Interviewer: What surface of the target does this binder cover?

Designer: A mostly helical face of a predicted nucleotidyltransferase from Desulfovibrionales, plus a neighboring strand. All structures and binding outcomes here are computed, not measured.

Interviewer: The target sequence is MKTEDMLHTIRQTLTDPDIRLAILFGSQTSGKTHAGSDADVALALNVEMSPYRRGDLSARLSEALGCEVDVADLRTAQGEFLAQIILGGEVAVKRDTSLLAELAIRAMAYREDMRPMLLRALKDKVRRSLNG

The starting nanobody, numbered sequentially rather than by an antibody scheme, is QVQLVESGGGLAQAGGSLRLSCAASGRTSSINAMAWFRQPPGKEREFVAAGITSTPSTYYADSVKGRFTISRDNAKNTVYLQMNSLKPEDTAVYYCAALRVTDSPVKAFYFYWGQGTQVTVSS

Co-folded model of the target and the binder:
Amino acid sequence: MKTEDMLHTIRQTLTDPDIRLAILFGSQTSGKTHAGSDADVALALNVEMSPYRRGDLSARLSEALGCEVDVADLRTAQGEFLAQIILGGEVAVKRDTSLLAELAIRAMAYREDMRPMLLRALKDKVRRSLNG
Amino acid sequence: QVQLVESGGGLAQAGGSLRLSCAASGRTSSINAMAWFRQPPGKEREFVAAGITSTPSTYYADSVKGRFTISRDNAKNTVYLQMNSLKPEDTAVYYCAALRVTDSPVKAFYFYWGQGTQVTVSS
């Protein structure tokens, strides 16, 4: 199933008014797992997601998409996980643009704060290459 | 299609105050958030403060909480950073940023950056 078809299906499945954001984000294939766990969807509800609600939404999305769907709560996502969802994902449901803007600011702030460590890691790799 | 111009930088003494302004022009009706970042000498750019256009929500880096206040004048499409109790470590180029949430399925948002304004705090 192509990404645009998945986004369309997510929009048609997630009609509940308390679902404010839905973002399809993909883990890259592991090479070991084929169809059964290929989709990740991050959701923001009006409030933090209960375990029951998370399980219900995961089941509904898995049935609609024909594959196993893991559901993450955007309201509790932090750090690199949040940055991967926001900066690397594709938005299917966008009912609260102010919340999306808040999350995007947090993702960008995290990536800017991590910039010195990324540059140091690259320098270490280059140094090791020259010595090896 | 959004242009940002910072002003209000300059030299301050430790313990003093400065007020930065960032005027937005162009397609400003589509801006969803505005933020301040800064780049200290010899360091990478870091987050300072942000405000959401449609809500009173504001966010601050821990290093500036209680000293800096972000505010907005919607009539002037301008965001401000009131910087009180300045310290030498606040010395940096301060950048204004704006965020647009898009309708595009490919890219959810864009950041726009100003050219920066220098703040220097002497001890």

What does the swap P105S do?

Designer: Binder P105, in CDR3, only grazes target E4 and E90. Predicted binding is about the same. Serine finds no steady contact, so this position seems to contribute little here.

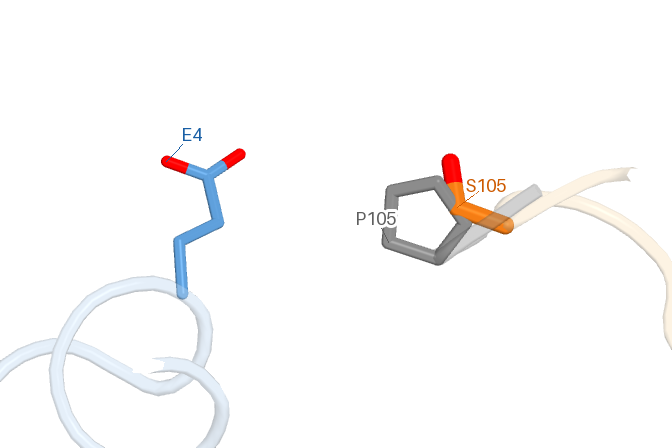
P105S near target E4, with the old side chain gray, the new one orange and target residues blue. Throughout, dashed lines are the polar contacts of just the one model drawn; the text goes by what most predictions agree on, which may be fewer bonds.

Interviewer: What about A108M?

Designer: This CDR3 alanine rests on target V91. The design is predicted to bind better and becomes the best so far. Methionine reaches target I23 and I86 as well, probably filling hydrophobic space that alanine leaves empty. Binder P105 also gains a backbone hydrogen bond with target V91.

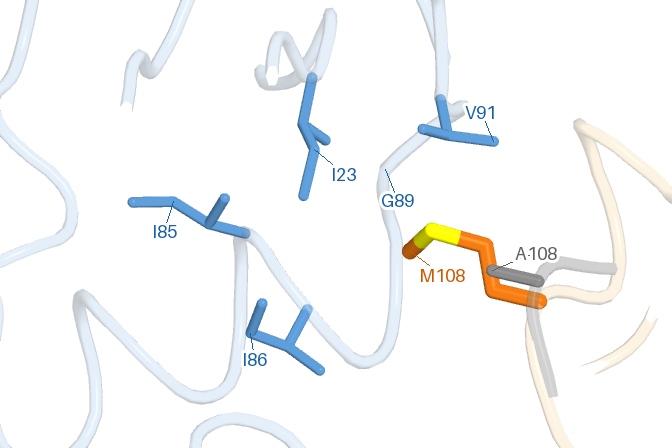
A108M beside target I23, I86 and V91.

Interviewer: Keeping that methionine, what about I52T/S57T/V106Y?

Designer: In CDR2, I52 lies against target S98, A101 and E102, while S57 has no steady partner. CDR3's V106 touches target E90. The prediction is worse binding. The tyrosine hydrogen-bonds to target E4, but threonine 52 keeps only E102, and that lost packing may outweigh the gain.

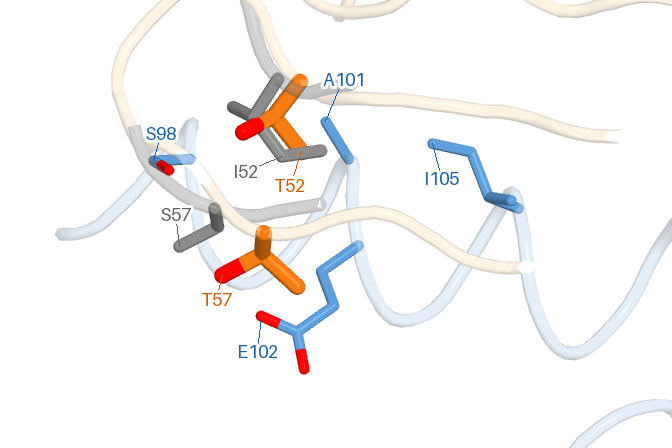
I52T/S57T near target S98, A101 and E102.

Interviewer: And Y59H/F109L/F111V?

Designer: CDR2's Y59 hydrogen-bonds to target E102. The CDR3 phenylalanines cover target I86, L87, A104, I105 and M108. This design is predicted to bind far worse, with no reliable placement. Shrinking three aromatics together plausibly removes too much contact.

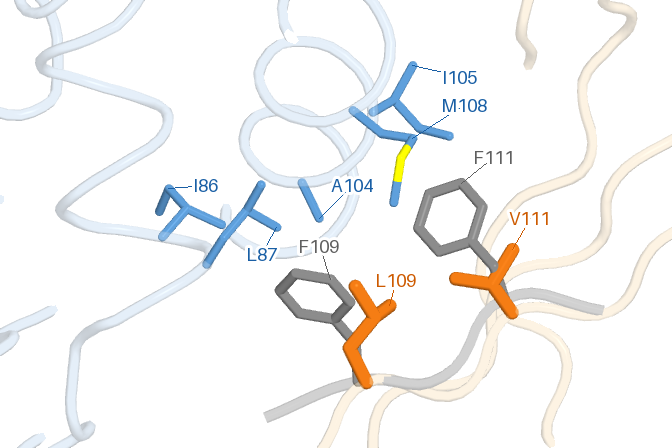
F109L/F111V laid onto the earlier pose, near target L87, A104 and M108.

Interviewer: How does N32S/A50N/T55D/D103N fare?

Designer: Binder A50 sits against target I105, while the others brush target T97, A101, S98 and K94. Predicted binding is far worse, and the pose is uncertain. A polar asparagine may suit I105 poorly, though no swap is isolated.

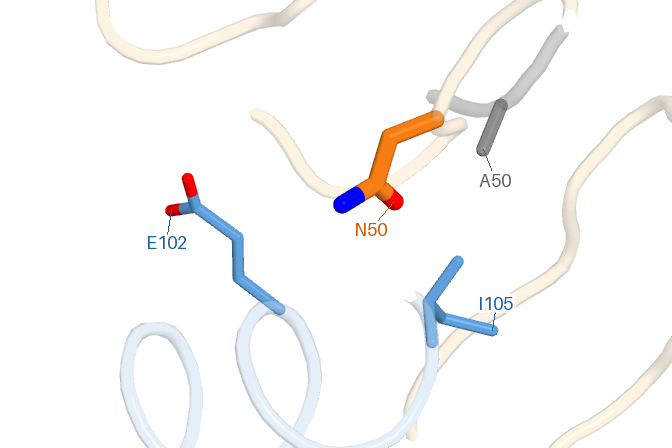
A50N beside target E102 and I105.

Interviewer: What happens with T55F/Y59L/L99Y/P105L?

Designer: Binder T55 skims target S98, Y59 bonds to target E102, L99 covers target A101, A104 and I105, and P105 holds target V91. It is predicted to bind far worse, without a trustworthy pose. Leucine cannot make Y59's hydrogen bond, and tyrosine at 99 may crowd the helix.

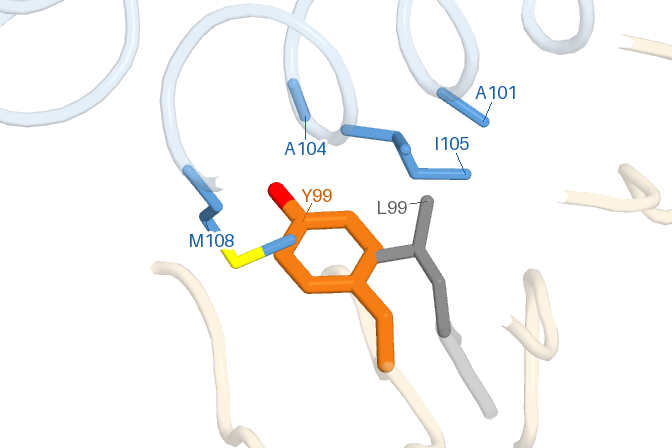
L99Y beside target A101, A104 and I105.

Interviewer: And I52H/S104G/P105G/M108L?

Designer: Binder I52 contacts target S98, A101 and E102. Binder S104, P105 and M108 gather around target V91, the methionine also reaching I23 and I86. Binding is predicted to be far worse, with no dependable arrangement. Two adjacent glycines could loosen CDR3, among other possible causes.

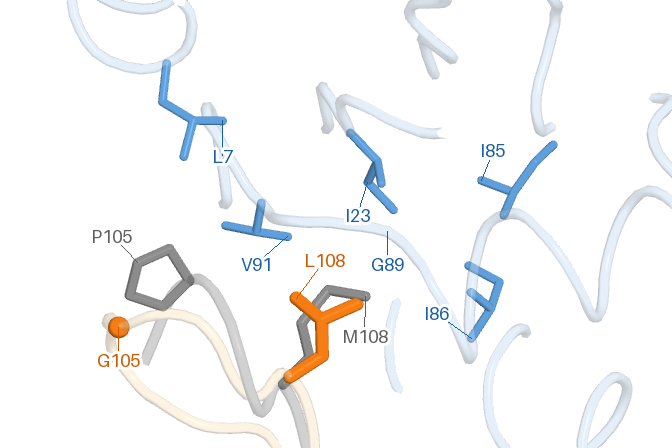
M108L/P105G near target I23, I86 and V91.

Interviewer: What does I52N do alone?

Designer: It replaces the isoleucine lying on target S98, A101 and E102, and the design is predicted to bind worse. Asparagine hydrogen-bonds to S98's side chain and backbone but gives up the packing. Those bonds apparently don't repay the loss.

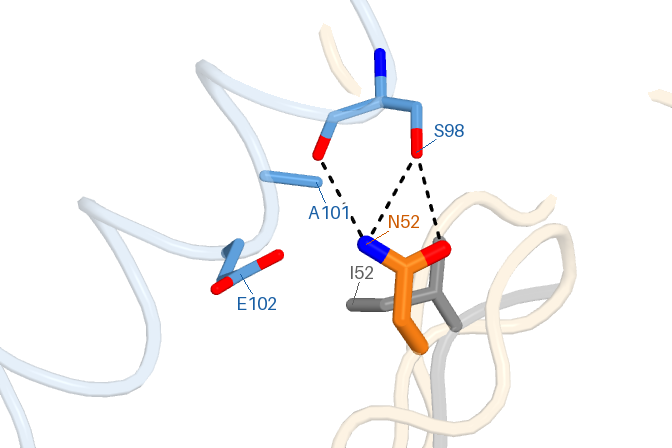
I52N beside target S98, A101 and E102.

Interviewer: What about R100Y/V106Y/F111L?

Designer: Binder R100 has no steady contact, V106 touches target E90, and F111 covers target I105 and M108. This one is predicted to bind better, making it the best design so far. The pose shifts: binder Y106 meets target L7, and framework F47 meets target M108, which the new leucine hardly touches. V106Y also appeared in a design that fared worse, so the combination may be what matters.

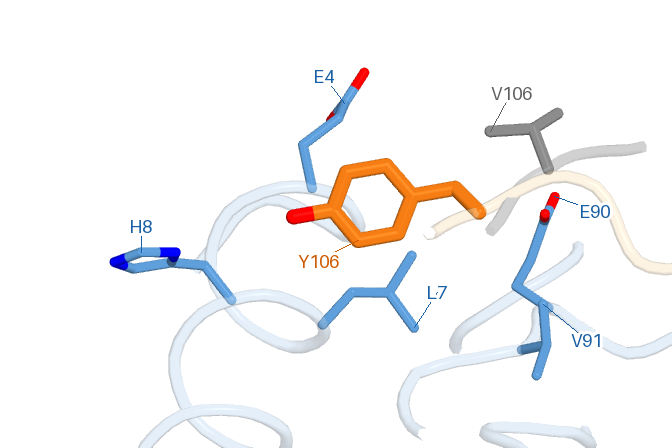
V106Y near target E4, L7 and V91.

Interviewer: Building on that, I52T/V101I/P105S/Y110D?

Designer: Binder I52 now touches target E102 and I105, and V101 touches target K94, T97, L100 and A101. Binder P105 grazes target R11, V91 and A92, while Y110 has no steady partner. Predicted binding is better again, so all four swaps are carried forward. Threonine adds target A101, isoleucine keeps T97, L100 and A101, and serine makes a backbone hydrogen bond to K94. Binder Y106 gains target E4 and R11, suggesting a better-seated CDR3, though no single swap can take the credit.

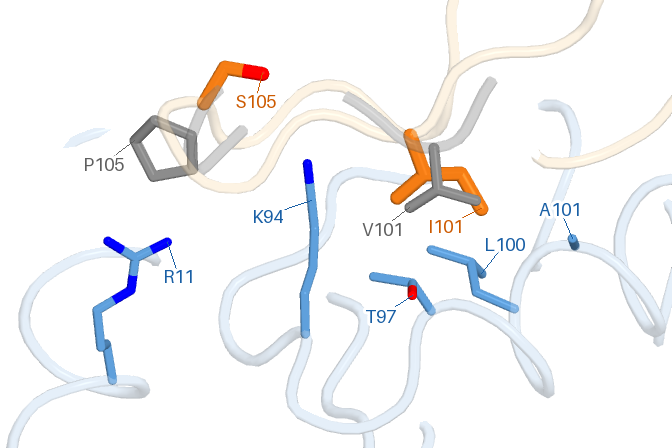
V101I/P105S near target K94, T97, L100 and A101.

Interviewer: From there, T52I/Y59R/I101L/Y106N?

Designer: Binder T52 and Y59 flank target E102 and I105, and I101 covers target T97, L100 and A101. Binder Y106 spans target E4, L7, R11, V91 and A92. The design is predicted to bind far worse. Arginine forms a salt bridge with E102 but sits near the target's positive R106, and asparagine keeps only L7. Repulsion and lost packing probably both contribute.

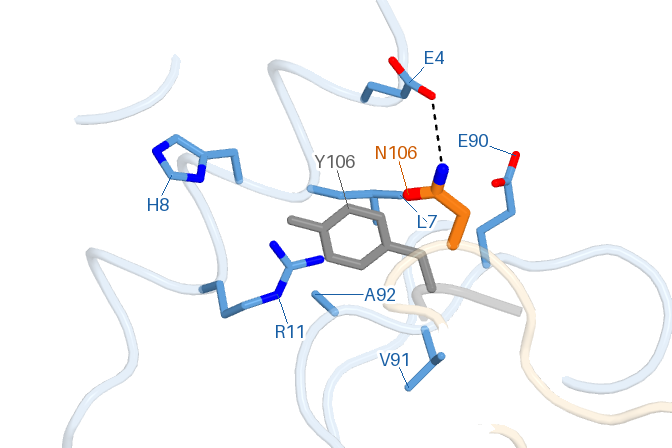
Y106N near target L7, R11 and V91.

Interviewer: And S54R/Y59H/L99H/Y106R?

Designer: Binder S54 and Y59 hydrogen-bond to target S98 and E102, L99 skims the same helix, and Y106 lies across target L7, R11 and V91. Far worse binding is predicted, and no convincing pose emerges. Losing both tyrosines may be costly, especially with an arginine introduced near target R11.

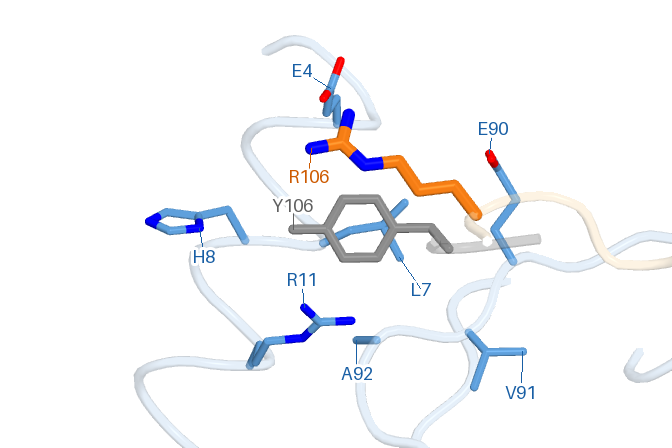
Y106R laid onto the earlier pose, near target L7, R11 and V91.

Interviewer: How about S57T/L99V/D103R/S105R?

Designer: Binder S57 bonds to target E102, and S105 to target K94. Binder L99 and D103 touch the helix only lightly. This is predicted to bind far worse. Both hydrogen bonds disappear. Arginine 105 pairs with target E4 but crowds R11, and arginine 103 approaches K94, so added positive charge may be unwelcome here.

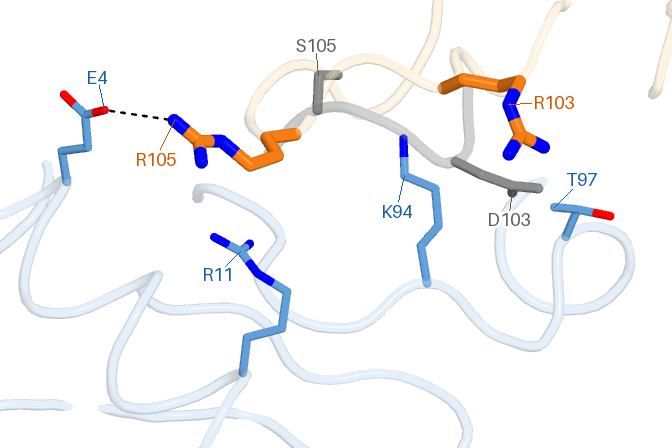
S105R/D103R near target E4, R11 and K94.

Interviewer: What does F109N do?

Designer: Binder F109 lies against target A104 and M108. This swap alone makes predicted binding far worse. Asparagine holds no steady contact, suggesting that this nonpolar patch needs a hydrophobic partner.

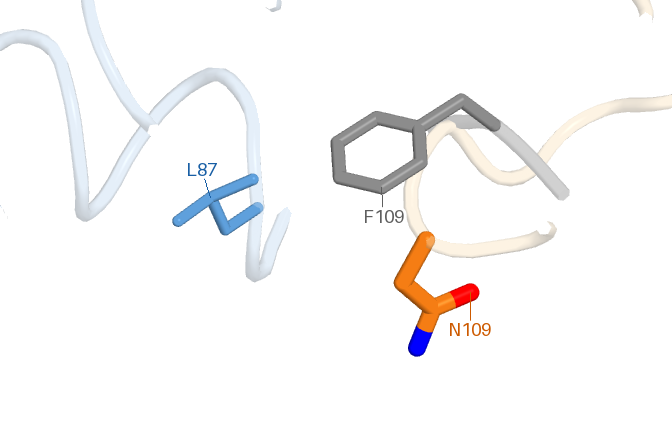
F109N near target L87, with the old binder laid onto the new pose.

Interviewer: And S54Q?

Designer: Binder S54 hydrogen-bonds to target S98. The design is predicted to bind about equally well and is not kept. Glutamine merely brushes S98, so that bond looks dispensable.

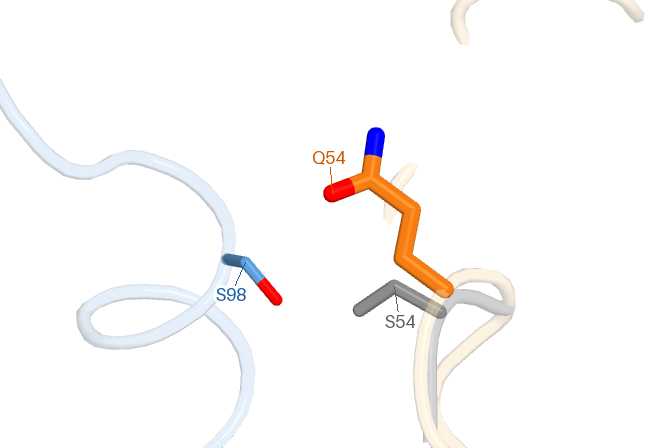
S54Q near target S98, with the old binder laid onto the new pose.

Interviewer: What about S105P/Y106T/M108L?

Designer: Binder S105 bonds to target K94, and Y106 spans target E4, L7, R11, V91 and A92. Binder M108 nestles among target I23, I86, G89, E90, V91 and L100. Predicted binding is far worse. Proline loses the bond, threonine only grazes E90, and leucine keeps just I86, V91 and L100. CDR3 likely loses its grip at several points together.

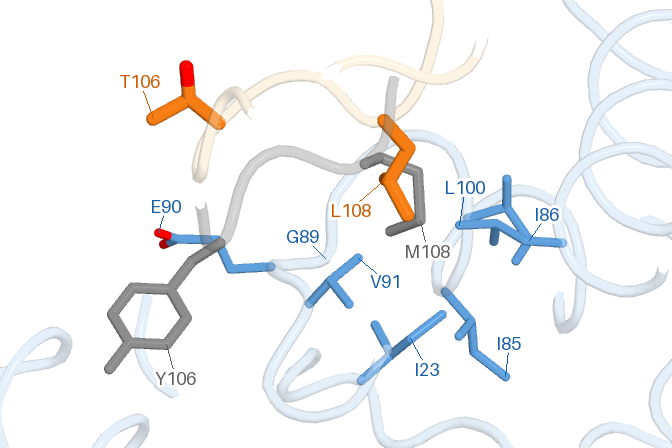
M108L/Y106T near target I23, I86, E90 and V91.

Interviewer: And T102S?

Designer: Binder T102 makes a backbone hydrogen bond to target K94. Predicted binding is essentially unchanged, so threonine stays. Serine keeps the bond, which suggests that the methyl group matters little.

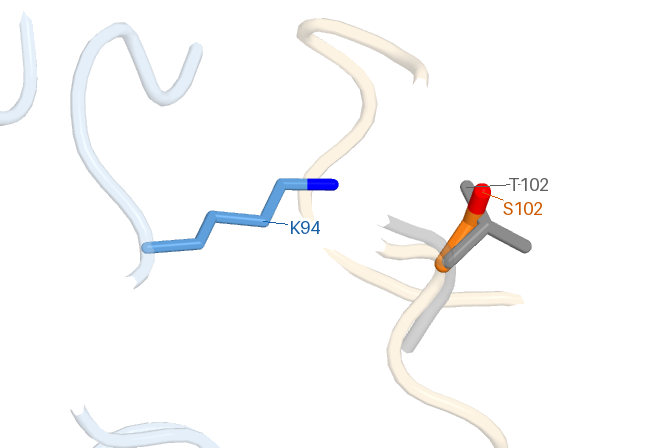
T102S beside target K94.

Interviewer: Which design is best overall?

Designer: The one carrying I52T/R100Y/V101I/P105S/V106Y/A108M/Y110D/F111L. It is predicted to bind far better than the start, with a confidently modelled interface.

Its sequence is QVQLVESGGGLAQAGGSLRLSCAASGRTSSINAMAWFRQPPGKEREFVAAGTTSTPSTYYADSVKGRFTISRDNAKNTVYLQMNSLKPEDTAVYYCAALYITDSSYKMFDLYWGQGTQVTVSS

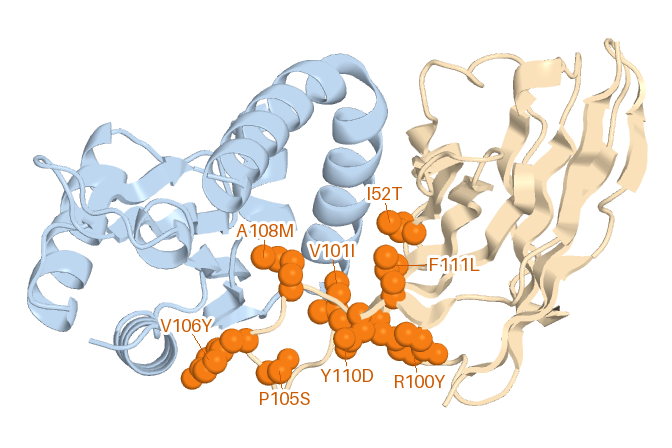
The final complex, with the target pale blue, the binder pale orange and the changed side chains as orange spheres.

Interviewer: So what does this target want from a binder?

Designer: The predictions favor hydrophobic coverage from CDR3. The clearest evidence is for methionine at binder position 108, reaching target I23, I86 and V91, and phenylalanine at 109, against target A104 and M108. Evidence from combined swaps supports tyrosine at 106, across target L7, R11 and V91, and isoleucine at 101, against target L100. Backbone hydrogen bonds tie this loop to target V91 and K94.

In CDR2, they favor a side chain at 52 that packs on the helix, and S57 and Y59 bonding to target E102. Every design replacing Y59 is predicted to bind far worse, though always alongside other swaps. Binder positions 54 and 102 tolerate the polar alternatives tried.

The predictions argue against trading nonpolar packing for asparagine and, less certainly, against placing arginines near target R11, K94 or R106, even when a salt bridge forms.